Q: What is the target?

A: A cold-shock protein from Bacillota, of a family that binds single-stranded nucleic acids. Its sequence is: MDKYDLVDREFSGTVEWFNAEKGFGYIKADDGECCFVHFSNLIMDGFKCLKDGQRVVFEKSLDNRGLSVKDVRVMKS

Q: Where is the site, and what is the starting binder?

A: The site spans strands bearing W17, F24, Y26, F36 and H38, loops bearing E21, K22, N64 and R65, and a helical turn at F39 to N41. The binder is an antibody Fv, with heavy (HC) and light (LC) chains each numbered sequentially: VH: EVQLVESGGGLVQPGGSLRLSCAASGFTVSNYEIHWVRQAPGKGLEWVAYINLEFGSISYADSVKGRFTISADTSKNTAYLQMNSLRAEDTAVYYCARNADPFNRENLDSIDYWGQGTLVTVSS VL: DIQMTQSPSSLSASVGDRVTITCRASQSIYDLLAWYQQKPGKAPKLLIYSASRLQSGVPSRFSGSRSGTDFTLTISSLQPEDFATYYCQQDRGDPGLTFGQGTKVEIK

Structure prediction before any mutation:
């Protein structure tokens, strides 16, 4: 895993962009980190996608693409 | 052994139509994105369209939108490009191509296999 | 739309030279960039994906790097079979796919 083991910590951020046709994108975490998101890590009903500007909560992880996210949920306002 | 074989190219007059075929083997087209990429004589690569049957997504380059239609027949493991209202600037070698697996691959959306190409010539 | 500006459009080099080709994206594409090689009369071949990752079967003299929106393909010691045209391609998909204009590498 990574140097700090990010499993089980909850983070929040804003979807910077997401390509719904390809199923991936990037989230700008509130701590300033840019995190890769794949649709398979989204927790939602129906078609798994995000929209630019959505507020999300998630866990951080490292994978072969660098800093990534798991268990992504869209925040309710 | 992954293979993509294009067919259906030829000579056509401006305003005419052609249908290109991309027969796939060694993989199932419904599990991948299939792209059409063209190259005019002596020019660079230009993306034309893709289809992803699993996501139900289709996209076209602005230069062909409204004139070209991409489709697939999963029973024949074949993708198609229907080209209508052809213009001289559509003259090119047309390649069909496959992306890497979009679901569990570190290699997202690059094109890992290309066909040999089929020539389309639009000339009066 | 994301434009890819590739440079140079052509270069002349000798066997053994270090060759560098660059692509610049008009906006951030993160590491979502691929490099292709094309020889005359042949289909393109994938060399590098995700900006810096070497495709299986591609010689290690090829490498890719990223600095912000600037991407570089390097051939550390040019071989006779490397005389070809090289293209970058953005993978972010906005819209679809976009290729650079190409760089022709010729024998000096």
């Amino acid at each position: 895993m990574d140097k700090y083991d990010l499993v089980d910590r909850e983070f929040s951020g804003t979807v910077e962009w997401f390509n719904a046709e390809k199923g991936f994108g990037y989230i700008k975490a509130d701590d300033g980190e840019c995190c890769f998101v794949h649709f398979s890590n989204l927790i939602m009903d129906g078609f798994k996608c995000l929209k630019d500007g959505q507020r999300v909560v998630f866990e951080k992880s490292l994978d072969n693409r660098g800093l990534s996210v798991k268990d992504v949920r869209v925040m309710k306002s | 052994e992954v293979q993509l074989v294009e067919s259906g190219g030829g000579l056509v007059q401006p305003g005419g139509s052609l249908r290109l075929s991309c027969a796939a083997s060694g993989f199932t087209v419904s599990n991948y994105e299939i792209h059409w990429v063209r190259q005019a004589p002596g020019k660079g690569l230009e993306w034309v369209a893709y289809i992803n049957l699993e996501f139900g997504s289709i996209s076209y380059a602005d230069s062909v939108k409204g004139r070209f239609t991409i489709s697939a027949d999963t029973s024949k493991n074949t993708a198609y490009l229907q080209m209508n209202s052809l213009r001289a600037e559509d003259t090119a070698v047309y390649y069909c191509a496959r992306n890497a697996d979009p679901f569990n691959r570190e290699n997202l959306d690059s094109i890992d296999y290309w066909g040999q190409g089929t020539l389309v010539t639009v000339s009066s | 739309d994301i434009q890819m500006t590739q440079s140079p459009s052509s270069l002349s080099a000798s066997v053994g030279d270090r060759v560098t080709i660059t692509c610049r994206a008009s906006q951030s594409i993160y590491d979502l960039l691929a490099w292709y090689q094309q020889k005359p009369g042949k289909a393109p071949k994938l060399l590098i994906y995700s900006a810096s990752r070497l495709q299986s079967g591609v010689p290690s003299r090829f490498s890719g790097s990223r600095s912000g929106t600037d991407f570089t393909l390097t051939i550390s010691s040019l071989q006779p079979e490397d005389f070809a045209t090289y293209y970058c391609q953005q993978d972010r998909g906005d819209p679809g796919l976009t290729f650079g204009q190409g760089t022709k590498v010729e024998i000096k």

All structures and binding changes here are computed by a model, not measured.

Q: Do HC F103L and HC E106G together compromise predicted binding?

A: No, the mutant roughly matches the start, which remains the current lead. HC F103 only grazes the target, and G106 gives up a hydrogen bond to target N64. New packing, including HC R105 on target H38, may compensate.

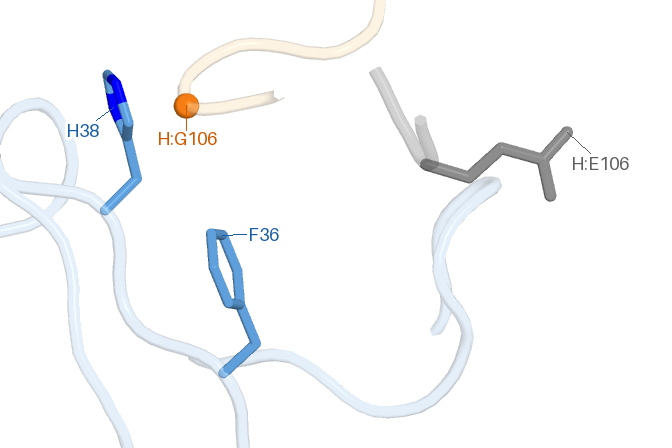
HC E106G near target F36 and H38, with the old binder overlaid on the new pose: old side chain gray, new orange, target blue. Dashes in these pictures mark polar contacts in a single prediction; some don't hold up in repeat predictions, and the text doesn't count them.

Q: In what direction, if any, would LC G93L move binding?

A: Downward, the model predicts, with no reliable pose. The glycine's backbone hydrogen-bonds to target N19, and a leucine may crowd that approach.

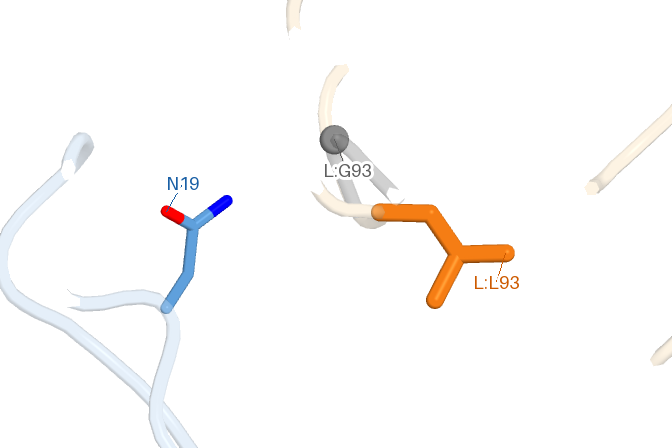
LC G93L beside target N19.

Q: Would HC Y50Q tighten or loosen the grip?

A: Neither, likely. The tyrosine hydrogen-bonds to target E21 and packs against K22, while glutamine only brushes them. Those contacts seem dispensable, but the substitution is not kept.

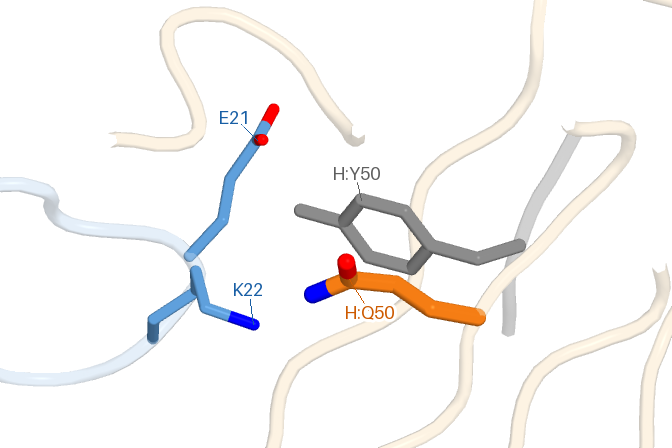
HC Y50Q beside target E21 and K22.

Q: What is the expected outcome of HC D109E with LC S50Y?

A: Probably diminished binding, and the model cannot place the mutant confidently. HC D109 forms a salt bridge with target K22, and LC S50 hydrogen-bonds to target R65. Both replacements are larger, so either might overfill its space.

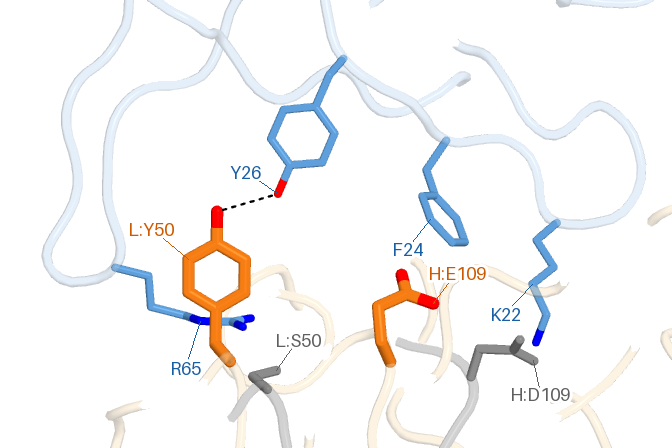
HC D109E and LC S50Y among target K22, F24, Y26 and R65.

Q: Would you expect HC E33H with LC Y30R to loosen the hold?

A: Yes, it is predicted to loosen, leaving the pose uncertain. The pair removes an acid facing target K22 and a ring lying against target W17, Y26 and C34. Either loss could be responsible.

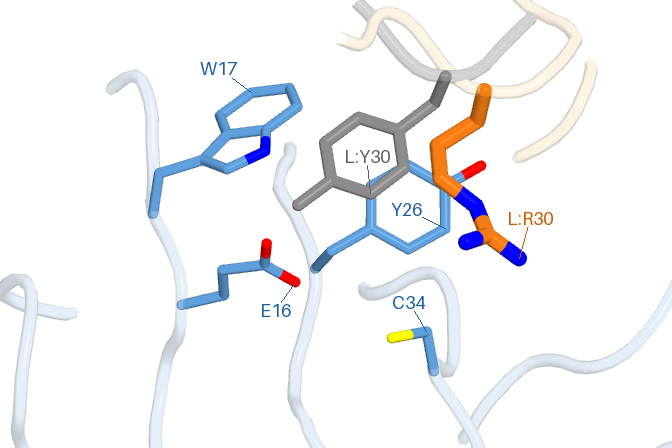
LC Y30R near target E16, W17, Y26 and C34.

Q: Do HC F103R and HC L108P compromise binding?

A: No, they are a predicted improvement, and this mutant becomes the current lead. HC R103 hardly reaches the target, and P108 keeps leucine's contact with target F36 but not F24. HC R105 now packs on target H38 and hydrogen-bonds to S40. Proline may stiffen the loop favorably, though neither substitution is tested alone.

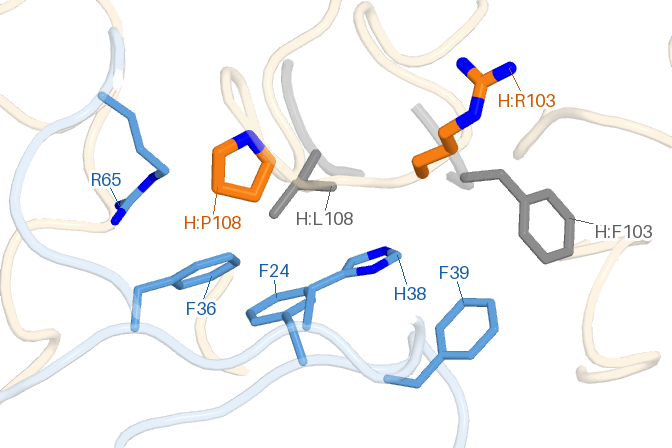
HC L108P and F103R with target F24, F36, H38, F39 and R65.

Q: Which way, if any, would HC E33D move binding?

A: Downward in the prediction, with no dependable pose. Glutamate packs against target K22 and pairs with its charge. Aspartate is equally acidic but one carbon shorter, which suggests that reach matters.

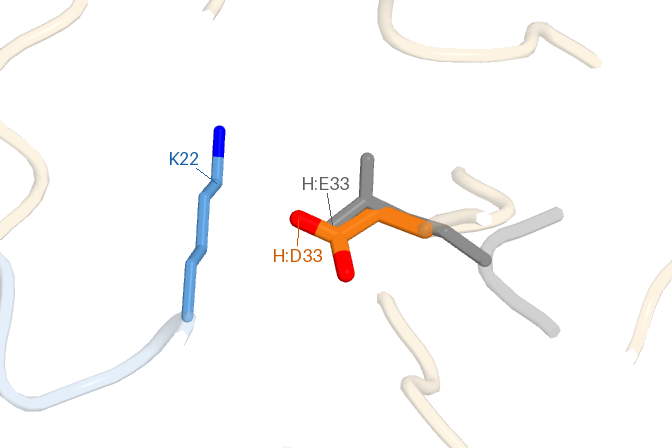
HC E33D beside target K22.

Q: Would HC N104F tighten or loosen the grip?

A: Loosen it, by prediction, and the docking becomes doubtful. The asparagine merely skims target H38, so lost contacts explain little. A bulky ring may disturb the loop's shape.

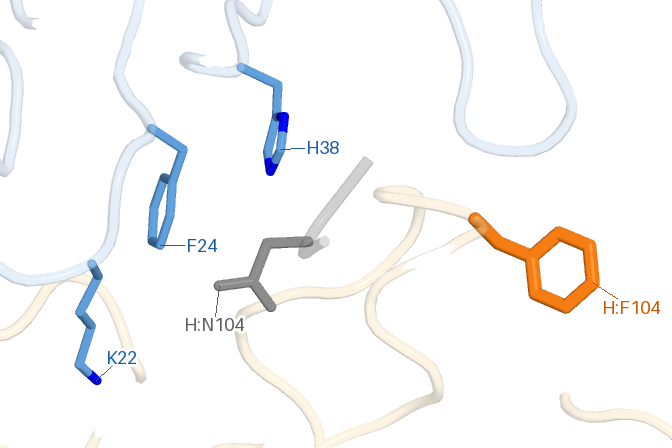
HC N104F overlaid on the earlier pose, near target K22, F24 and H38.

Q: What is the expected outcome of HC S57A?

A: Probably unchanged binding, so the current lead stands. Alanine still packs against target E21 but loses serine's hydrogen bond to its backbone, a bond that apparently adds little here.

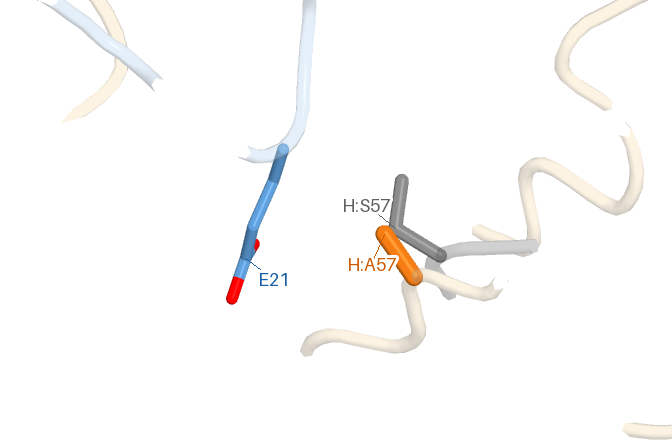
HC S57A beside target E21.

Q: Would you expect HC D109F to loosen the hold?

A: Yes, the model expects so, and settles on no convincing pose. In the current lead the aspartate rests against target F24. Given the earlier mutant containing D109E, there may be little room for anything larger.

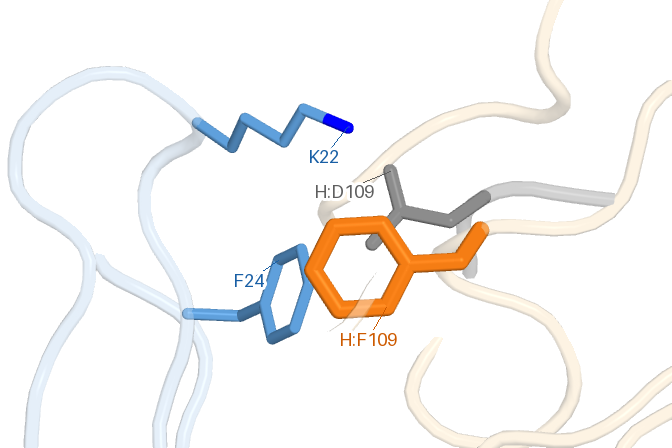
HC D109F overlaid on the earlier pose, near target K22 and F24.

Q: Do HC E54Y and HC S57N compromise binding?

A: No, they bring a large predicted improvement and give a new current lead. HC Y54 packs on target F39 as glutamate did, and a ring plausibly suits that nonpolar neighbor better. HC N57 keeps serine's contacts with target E21. Elsewhere, HC D109 gains a salt bridge to target R65, while LC D91 loses one to target K22. The credit cannot be divided between the substitutions.

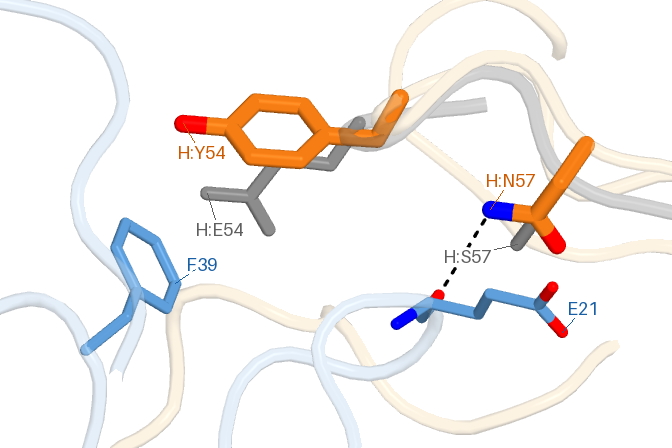
HC S57N and E54Y with target E21 and F39.

Q: In what direction would HC E33Y move binding, if at all?

A: Sharply downward, the model says. Tyrosine packs against target K22 and hydrogen-bonds to the backbone of E21, but the salt bridge is gone. Together with the histidine and aspartate mutants, this suggests the position needs both charge and length.

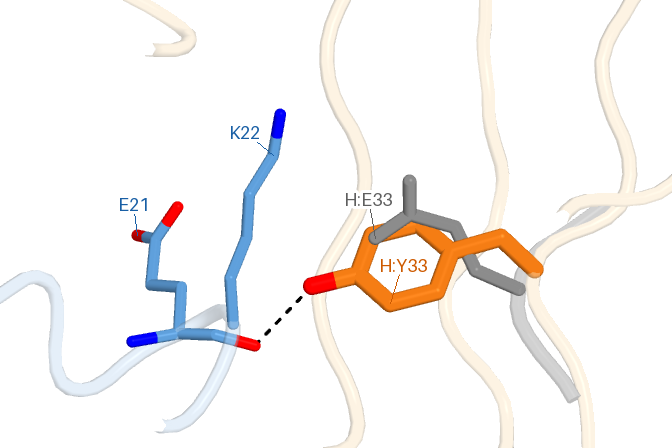
HC E33Y beside target E21 and K22.

Q: Would HC R105I with LC R92W tighten or loosen the grip?

A: Loosen it greatly, by prediction, with no trustworthy pose. Isoleucine cannot reproduce the HC arginine's hydrogen bond to target S40, and tryptophan may fit poorly where LC R92 lies against target W17. Their effects are not separated.

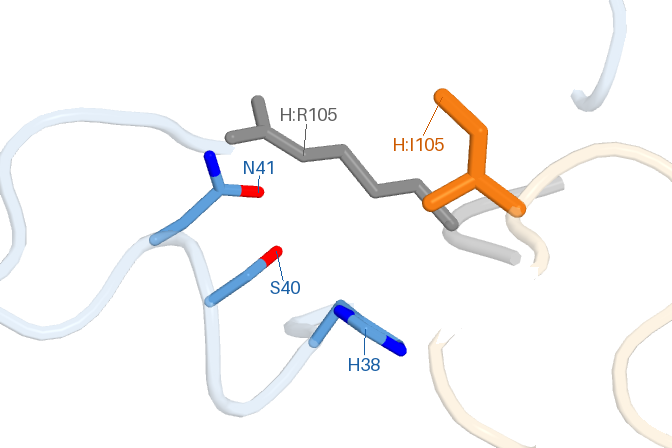
HC R105I overlaid on the earlier pose, near target H38, S40 and N41.

Q: What is the expected outcome of LC R53S?

A: Probably improved binding, and it joins the current lead. Serine keeps the hydrogen bond to the backbone of target N64 but gives up arginine's contacts with target R65, which LC S50 now packs against. Removing a positive charge beside R65 may relieve repulsion.

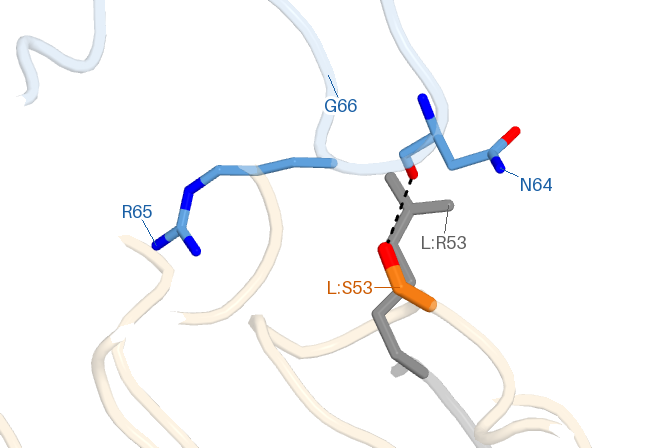
LC R53S beside target N64, R65 and G66.

Q: Would you expect HC N57Y with HC P108N to loosen the hold?

A: Yes, the predicted hold is far weaker. HC Y57 loses the hydrogen bond to the backbone of target E21. HC N108 touches only target F24, where proline by now covers F24, F36 and H38. Since alanine at HC 57 loses that bond harmlessly, tyrosine's bulk or the missing proline seems the likelier cause.

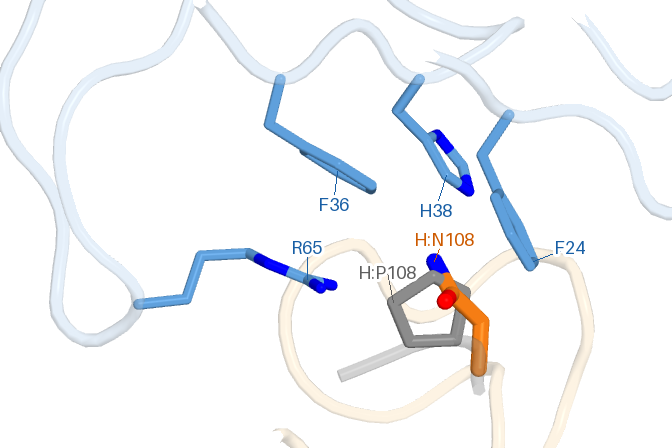
HC P108N near target F24, F36, H38 and R65.

Q: Which design is best overall?

A: The one carrying HC E54Y, S57N, F103R and L108P, plus LC R53S. Its predicted binding is far better than the start's, with moderate confidence in the interface: VH: EVQLVESGGGLVQPGGSLRLSCAASGFTVSNYEIHWVRQAPGKGLEWVAYINLYFGNISYADSVKGRFTISADTSKNTAYLQMNSLRAEDTAVYYCARNADPRNRENPDSIDYWGQGTLVTVSS VL: DIQMTQSPSSLSASVGDRVTITCRASQSIYDLLAWYQQKPGKAPKLLIYSASSLQSGVPSRFSGSRSGTDFTLTISSLQPEDFATYYCQQDRGDPGLTFGQGTKVEIK

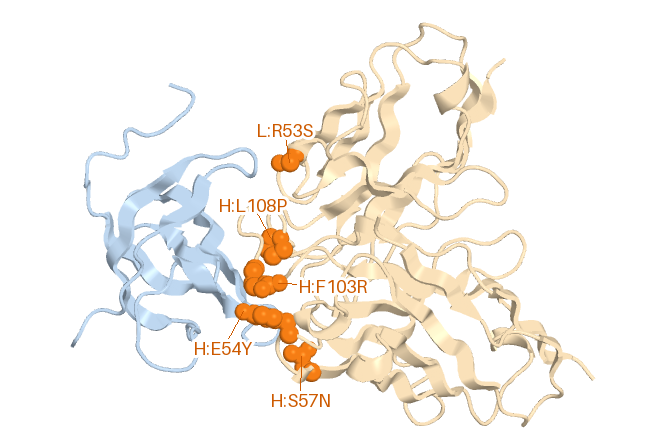
The final complex, target pale blue and binder pale orange, with substituted side chains as orange spheres.

Q: What does this target want from a binder?

A: The predictions favor covering its exposed rings: HC Y54 and F55 at target F39, HC P108 on target F24 and F36, and LC Y30 and L32 at target W17 and Y26. Several of these are supported only by contacts or paired substitutions.

They also favor acids facing its basic residues, with glutamate at HC 33 for target K22, and aspartates at HC 109 and LC 31 for target R65. Polar contacts line the edge, from HC R105 to target S40, HC N57 to target E21, and a small, neutral LC S53 to target N64.

The models disfavor shortening or neutralizing HC E33, placing arginine at LC 53, and adding bulk at LC G93, HC N104 or HC D109.